# Mutating an antibody Fv against GrlR

The target is GrlR, a negative regulator of type III secretion, from Roseovarius: MSHKTDGTYTVQFKSAQDWGAGVITLKDLQLTGGDSGYIFTGSFREVGSRLAGTVKVEQHVAGYPSIFGHSVGQVFDLDLDGQFDGDVVLFNGHVRGQDHLEIQIQLSRAKPLAAE

The starting Fv, with heavy (HC) and light (LC) chains each numbered sequentially: VH: DVQLQESGPSLVKPSQTLSLTCSVTGDLRNLRFWSWIRKFPGNRLEYMGYVLLDGSPAYNPSLKSRISITRDTSKNQYYLDLNSVTTEDTATYYCANRNLIYWGQGTLVTVSA VL: DIVLTQSPATLSVTPGNSVSLSCRASQSVFFTLHWYQQKSHESPRLLIKAADILASGIPSRFSGSGSGTDFTLSINSVETEDFGMYFCQQSASPPPTFGGGTKLEIK

Computed backbone of the complex, before any changes:
Amino acid sequence: MSHKTDGTYTVQFKSAQDWGAGVITLKDLQLTGGDSGYIFTGSFREVGSRLAGTVKVEQHVAGYPSIFGHSVGQVFDLDLDGQFDGDVVLFNGHVRGQDHLEIQIQLSRAKPLAAE
Amino acid sequence: DVQLQESGPSLVKPSQTLSLTCSVTGDLRNLRFWSWIRKFPGNRLEYMGYVLLDGSPAYNPSLKSRISITRDTSKNQYYLDLNSVTTEDTATYYCANRNLIYWGQGTLVTVSA
Amino acid sequence: DIVLTQSPATLSVTPGNSVSLSCRASQSVFFTLHWYQQKSHESPRLLIKAADILASGIPSRFSGSGSGTDFTLSINSVETEDFGMYFCQQSASPPPTFGGGTKLEIK
Repeated sequence: MSHKTDGTYTVQFKSAQDWGAGVITLKDLQLTGGDSGYIFTGSFREVGSRLAGTVKVEQHVAGYPSIFGHSVGQVFDLDLDGQFDGDVVLFNGHVRGQDHLEIQIQLSRAKPLAAE
Repeated sequence: DVQLQESGPSLVKPSQTLSLTCSVTGDLRNLRFWSWIRKFPGNRLEYMGYVLLDGSPAYNPSLKSRISITRDTSKNQYYLDLNSVTTEDTATYYCANRNLIYWGQGTLVTVSA
Repeated sequence: DIVLTQSPATLSVTPGNSVSLSCRASQSVFFTLHWYQQKSHESPRLLIKAADILASGIPSRFSGSGSGTDFTLSINSVETEDFGMYFCQQSASPPPTFGGGTKLEIK
């Protein structure tokens, strides 16, 4: 059976220092996707009305800057907690092991700009 | 640094196709997504469209089948074609990267008989 | 489409005074609201990204605040170089859209 969250999403994410955007797919609460410099993979579980989970962030373009700057390496994990707000999912979280490196994430269902 | 430059005709007659080129130079490591924006007289800005990660275009529905955005990655050039123009298409046209940090200088295109 | 309403349309100010410019969205854009400056005969220049992050090279007298539907650009102690047009822009929902602008002019 399909999970209600299954689909393709645009992602917007923000730290204290910078923001970025990408595309992800959710399938049975498994996240795959990326942006211009990083691959995202992760998994979530439902905790009451919220989603909790982890996303691995892995650099695929050498030297591509992170929104966390030099505080992270080429591979790091995000611990995320999110909830639904209508058609979007809002996450808050941080870099695992570095709680002061906070992140806000918005997932929005992808809509084509061109109809037909 | 990254530099964008629009080029093309400054005057186009009604019913013709407006064709513009965006040439990009500089640090191109992160330059995979391109947008066209226009500014009408009276300072109204309109996002026209961009090229998706796979090279497919995504267009503002307001422009529907009149717009075509294409690319030649070997030349680092990006093209705007707007068909069947009217005087209401008179505007300054900008190319920019998708997240609108780097902008070209803009080129004024007047649509007049 | 998400409509961004900027107010006031024109703001007259004496240099040295501080001002606030408003941008209101027709539906929540969360934090994904950006501010641009455009002076006569120039291209737009990014000032504030994602509601409150100062863009590289922008003077600290500029700041942004807000989330959801109500956003503010603040300029502390306006300088003569700050006069021009200011636009907000959302990237939360396609198509990206711009506000109608606020003209900042000398009083």

Every structure and binding verdict here comes from computation rather than experiment.

## 1. HC Asn99 and LC Phe30

What happens if HC asparagine 99 goes to aspartate and LC phenylalanine 30 to tyrosine? Asn99, in CDR-H3, has no stable contact; Phe30, in CDR-L1, lies against target Val88, Leu90 and Gln106.

Predicted affinity is higher, and this variant becomes the reference, the design to beat. Tyr30 keeps that packing and hydrogen-bonds to target Asp85, while Asp99 meets target Trp19. Either mutation could be responsible.

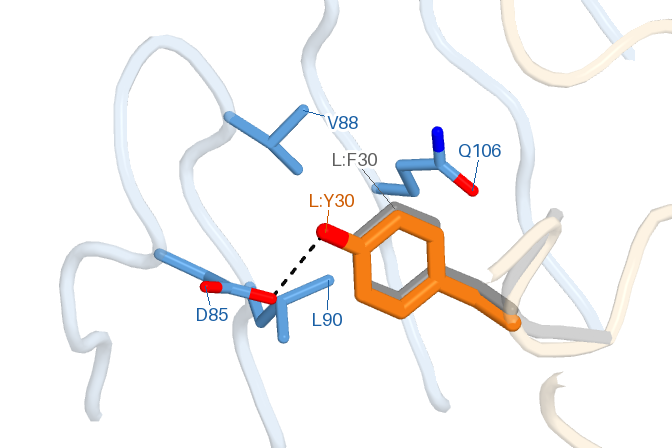
LC phenylalanine 30 to tyrosine, with the old side chain gray, the new one orange, and target Asp85, Val88, Leu90 and Gln106 blue. Only one of the repeated predictions is pictured each time, with dashes for its possible hydrogen bonds; only those that persist from model to model count as bonds in the text.

## 2. HC Leu100

Does HC leucine 100 to arginine matter, when this CDR-H3 leucine has no regular partner on the target?

It does: predicted affinity rises, and Arg100 joins the reference. The arginine finds no lasting contact either, and HC Asp99 loosens from target Trp19, so the contacts leave the gain unexplained.

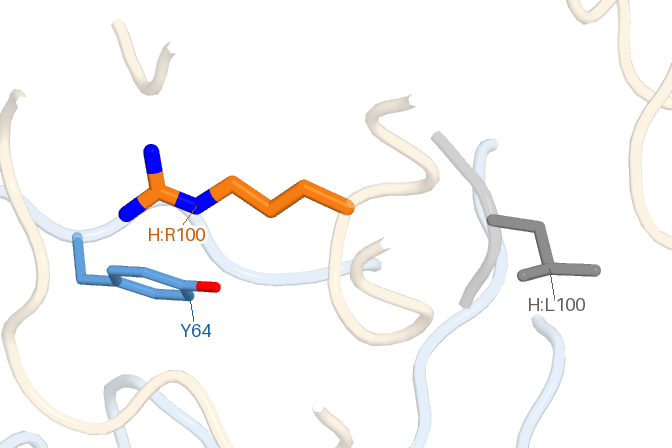
HC leucine 100 to arginine near target Tyr64, with the old binder overlaid on the new pose.

## 3. HC Phe33 and Ser56

How about HC phenylalanine 33 to leucine with HC serine 56 to lysine? Phe33, in CDR-H1, covers target Gly22 and Val23; Ser56, in CDR-H2, holds no contact.

The pair gives lower predicted affinity and is dropped. Neither new residue engages the target. Leucine may fit this strand less well than a flat ring, though Lys56 could contribute.

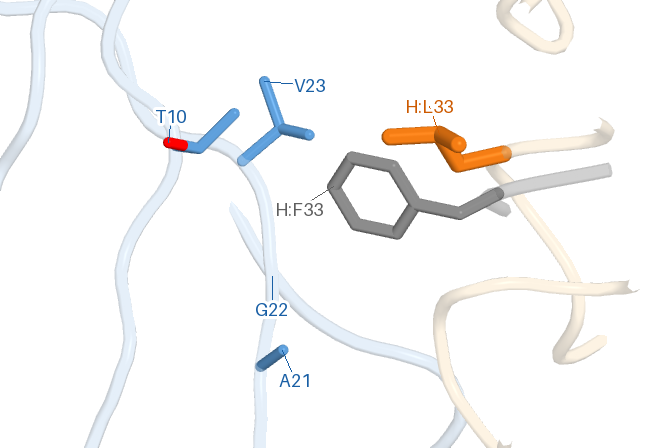
HC phenylalanine 33 to leucine, with target Thr10, Ala21, Gly22 and Val23.

## 4. HC Asn30 and LC Tyr30

What follows from HC asparagine 30 to tryptophan and LC tyrosine 30 to isoleucine? Asn30 makes a backbone hydrogen bond to target Ser36, and Tyr30 spans target Asp85, Val88, Leu90 and Gln106.

Predicted affinity is much lower, so the reference stands. Trp30 rests on target Gly63, Tyr64 and Pro65 without the Ser36 bond, and Ile30 keeps only Leu90 and Gln106. The lost hydrogen bonds probably outweigh the new packing.

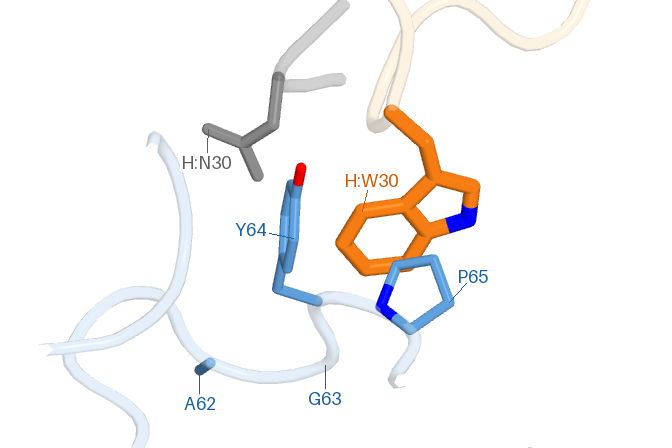
HC asparagine 30 to tryptophan beside target Ala62 through Pro65, with the old binder overlaid on the new pose.

## 5. HC Leu52 and LC Ser91

Where do HC leucine 52 to valine and LC serine 91 to glycine lead? Leu52 grazes target Val23, while Ser91, in CDR-L3, makes a backbone hydrogen bond to target Gln12.

Predicted affinity is about the same, and neither is kept. Val52 loses a marginal contact, and Gly91 retains the bond, presumably because it needs no side chain.

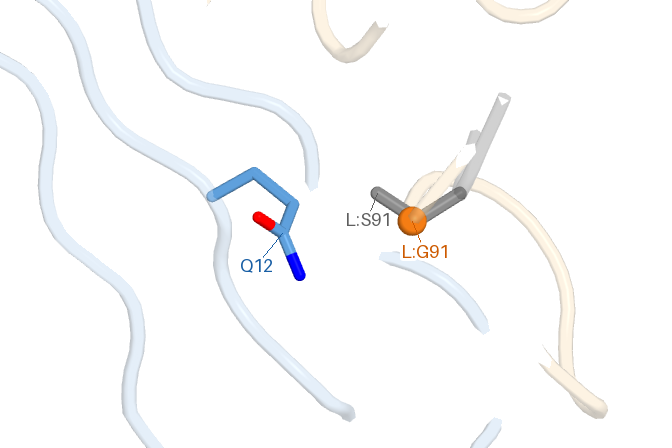
LC serine 91 to glycine, with target Gln12.

## 6. HC Asp99 and Arg100

What if HC aspartate 99 changes to tyrosine and HC arginine 100 to glutamine? Asp99 brushes target Trp19, Ala21 and Ser36; Arg100 has no consistent contact.

The reference stays, because predicted affinity is lower. Tyr99 packs against Trp19, and Gln100 finds no partner. Removing two charges may cost more than the ring supplies, but the contacts do not settle it.

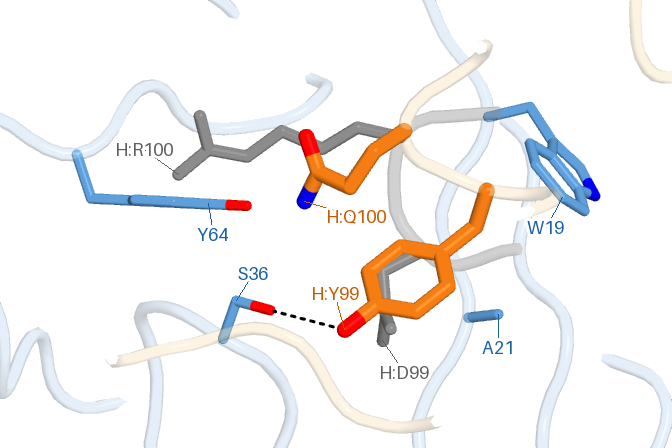
HC aspartate 99 to tyrosine and arginine 100 to glutamine, with target Trp19, Ala21, Ser36 and Tyr64.

## 7. HC Phe33 and Ile101

How does HC phenylalanine 33 to tyrosine fare alongside HC isoleucine 101 to threonine? Phe33 sits on target Gly22 and Val23, and Ile101 just reaches target Trp19.

Predicted affinity falls, and both are discarded. Both positions lose contact and the pose shifts: HC Arg100 gains a salt bridge to target Glu116, while LC Ala92 loses backbone bonds to target Gln106 and Ser108. Added polarity may suit these nonpolar spots poorly.

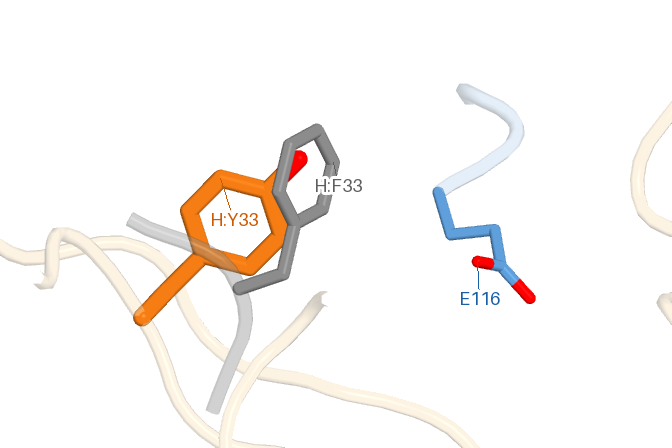
HC phenylalanine 33 to tyrosine, with target Glu116 and the old binder overlaid on the new pose.

## 8. HC Leu31 and LC Ser91

What comes of HC leucine 31 to isoleucine and LC serine 91 to arginine? Leu31 skims target Ser36; Ser91 has its backbone bond to target Gln12.

This variant is set aside with far lower predicted affinity. Ile31 loses contact, and Arg91 only grazes target Gln12 and Ser108. Since glycine preserved the bond, arginine's bulk is a plausible cause, although Ile31 is not tested alone.

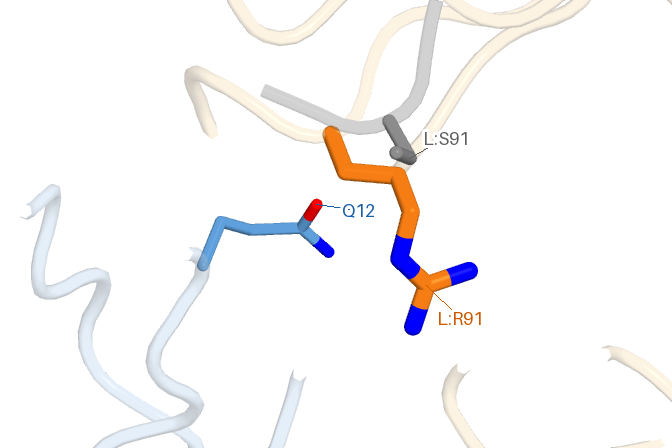
LC serine 91 to arginine, with target Gln12.

## 9. HC Arg32 and Asp99

What about HC arginine 32 to leucine with HC aspartate 99 to glycine? Arg32 hydrogen-bonds to the backbone of target Gly34 and Asp35, and Asp99 lightly touches target Trp19, Ala21 and Ser36.

Predicted affinity drops sharply, and neither is retained. Leu32 lies against Asp35 and Ser36, but its side chain cannot donate hydrogen bonds, a likely cost. Gly99 keeps only a faint Trp19 contact.

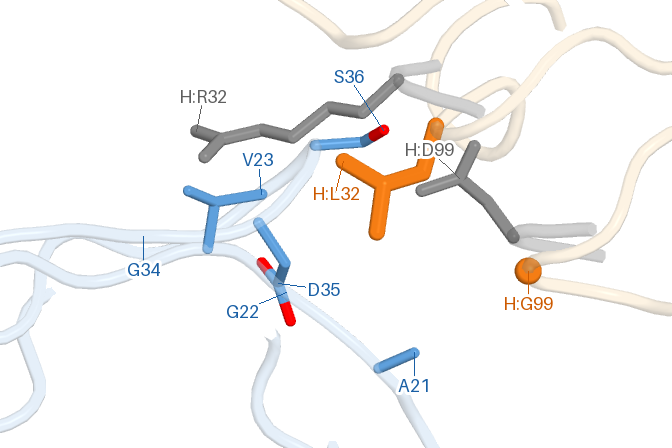
HC arginine 32 to leucine and aspartate 99 to glycine, with target Ala21 through Val23 and Gly34 through Ser36.

## 10. LC Ala50

What does LC alanine 50 to aspartate do? This CDR-L2 alanine nestles against target Lys14 and Trp19, with a backbone hydrogen bond to Lys14.

Predicted affinity is much lower, so alanine stays. Asp50 keeps the bond but forms no salt bridge and loses Trp19, while LC Phe31 leaves target Gln12 and Phe13. The spot seems too tight or too nonpolar for a carboxylate.

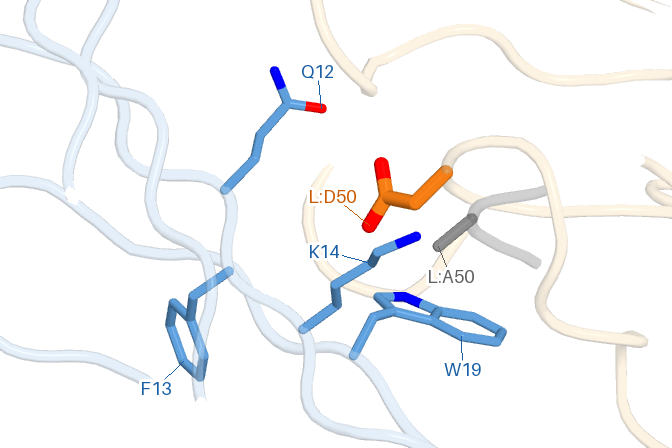
LC alanine 50 to aspartate, with target Gln12, Phe13, Lys14 and Trp19.

## 11. HC Phe33

And HC phenylalanine 33 to serine, on its own, at the contact with target Gly22 and Val23?

Lower predicted affinity leaves the reference unchanged. Ser33 makes no stable contact, and the pose moves. Leucine and tyrosine also lost this patch, suggesting that it favors a plain nonpolar ring.

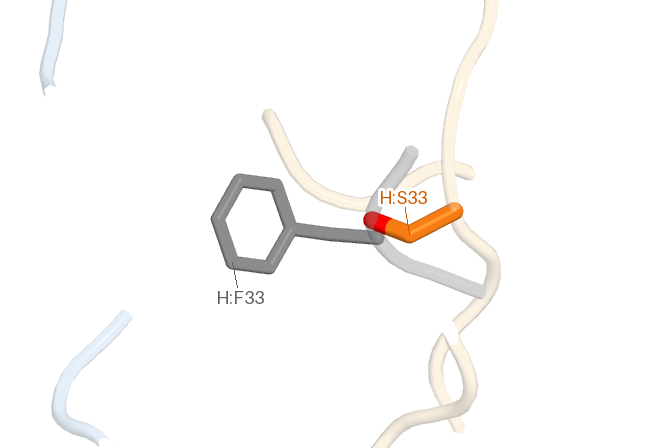
HC phenylalanine 33 to serine, with the old binder overlaid on the new pose and no target residue close enough to draw.

## 12. LC Tyr30 and Ala51

What results from LC tyrosine 30 to lysine and LC alanine 51 to threonine? Tyr30 bonds to target Asp85 and covers Val88, Leu90 and Gln106; Ala51 brushes target Lys14.

The pair is rejected, its predicted affinity far lower. Lys30 forms a salt bridge with Asp85 but packs only against Leu90, and Thr51 still brushes Lys14. Charge pairing apparently cannot replace the ring's coverage, though Thr51 may share the cost.

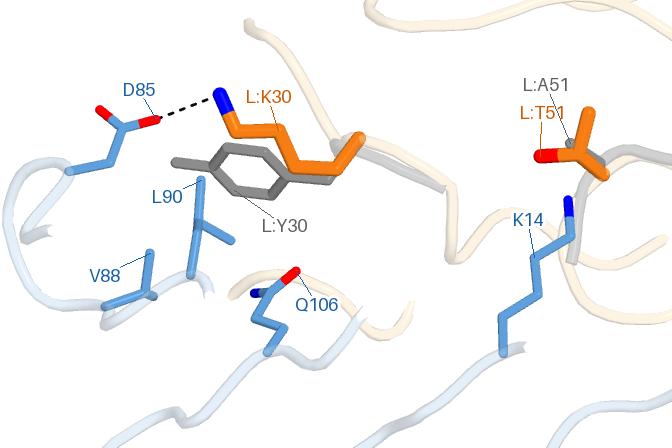
LC tyrosine 30 to lysine and alanine 51 to threonine, with target Lys14, Asp85, Val88, Leu90 and Gln106.

## 13. HC Pro57 and LC Ala50

How do HC proline 57 to alanine and LC alanine 50 to glycine compare? Pro57, in CDR-H2, leans on target Leu113, and Ala50 on target Lys14 and Trp19.

Predicted affinity barely moves, and the reference holds. Ala57 skims target Ala114 and Ala115. Gly50 sheds its packing but keeps the backbone bond to Lys14, so smallness may matter more here than the methyl group.

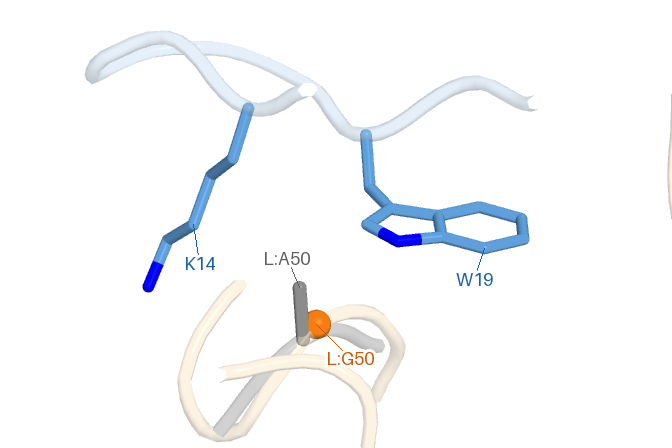
LC alanine 50 to glycine, with target Lys14 and Trp19.

## 14. HC Ile101 and LC Pro94

What if HC isoleucine 101 goes to leucine and LC proline 94 to leucine? Ile101 grazes target Trp19; Pro94, in CDR-L3, has no lasting contact.

Both enter the reference, as predicted affinity is higher. Leu101 packs against Trp19, Leu94 brushes target Lys111, and HC Asn30 meets target Val61. Leucine's shape may fit the indole better, but the mutations are not separated.

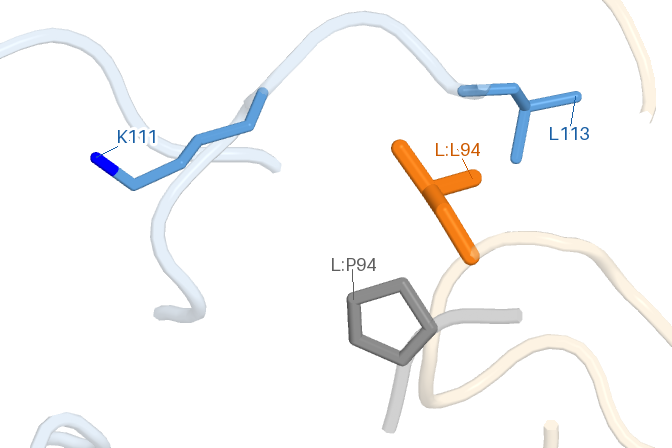
LC proline 94 to leucine, with target Lys111 and Leu113.

## 15. HC Pro57

Does HC proline 57 to threonine register, given that Pro57 now has no stable target contact?

Strongly: predicted affinity is much lower, and proline remains. Thr57 also has no partner, yet HC Asn30, Arg32 and Phe33 lose contacts with target Val61, Ser36 and Gly22, respectively. Alanine was tolerated in an earlier pair, so threonine's branching may disturb the loops indirectly.

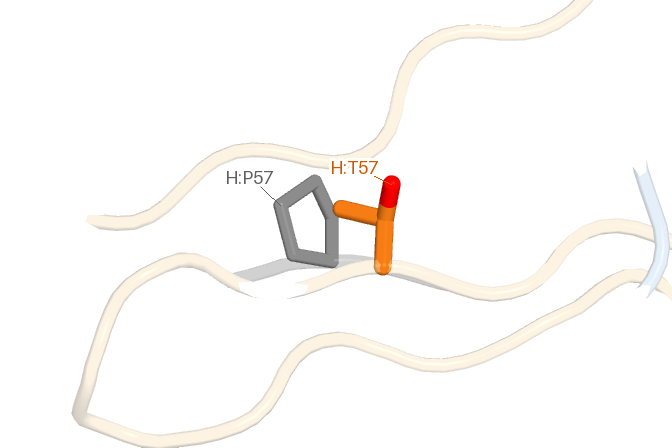
HC proline 57 to threonine, with no target residue close enough to draw.

## 16. LC Ser91 and Ala92

What do LC serine 91 to threonine and LC alanine 92 to leucine bring? The old residues make backbone hydrogen bonds to target Gln12 and Gln106, respectively.

Predicted affinity is higher, and both are adopted. Thr91 keeps its backbone bond and adds a side-chain bond to Gln12. Leu92 packs against target Val88 and Gln106, with a backbone bond to Ser108. Together they probably fill out this strand surface.

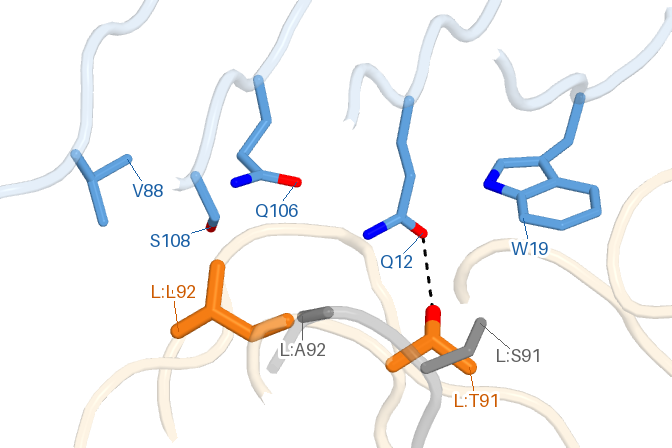
LC serine 91 to threonine and alanine 92 to leucine, with target Gln12, Trp19, Val88, Gln106 and Ser108.

## What GrlR wants from a binder

Variant 16 is the best overall, with a confidently modelled interface and predicted affinity far above the start. It carries HC Asp99, Arg100 and Leu101, and LC Tyr30, Thr91, Leu92 and Leu94.

Its sequence is: VH: DVQLQESGPSLVKPSQTLSLTCSVTGDLRNLRFWSWIRKFPGNRLEYMGYVLLDGSPAYNPSLKSRISITRDTSKNQYYLDLNSVTTEDTATYYCANRDRLYWGQGTLVTVSA VL: DIVLTQSPATLSVTPGNSVSLSCRASQSVYFTLHWYQQKSHESPRLLIKAADILASGIPSRFSGSGSGTDFTLSINSVETEDFGMYFCQQTLSLPPTFGGGTKLEIK

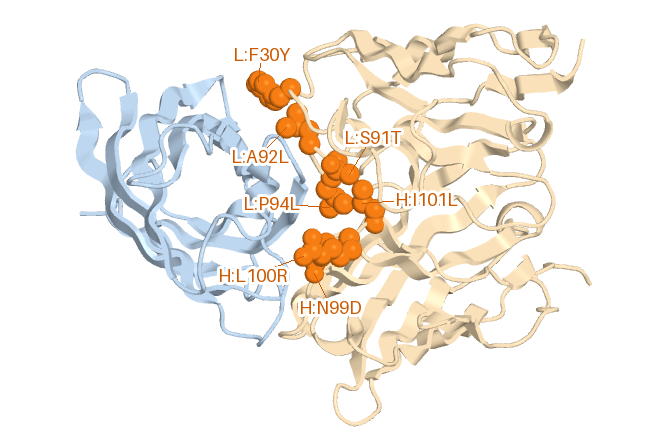
The final complex, with the target pale blue, the binder pale orange, and side chains that differ from the start as orange spheres.

On the LC, the predictions favor tyrosine at 30, bonding to target Asp85 while covering Val88 and Leu90. They favor a small uncharged residue at 50, and threonine and leucine at 91 and 92, facing target Gln12 and Gln106. LC Phe31 spans the target strands, and LC Lys49 and Asp52 pair with target Asp18 and Lys14, though these three are never varied.

On the HC, they favor hydrogen bonding from Asn30 and Arg32 to the target's Asp35–Ser36 loop, phenylalanine at 33 over target Gly22 and Val23, and leucine at 101 against target Trp19. Polar Asp99 and Arg100 end up bonding to target Ser36 and Tyr64.

The predictions disfavor aspartate at LC 50, serine at HC 33 and threonine at HC 57. Paired mutations also argue against a long side chain at LC 91, removing the ring at LC 30, and trading hydrogen bonds for nonpolar packing in CDR-H1.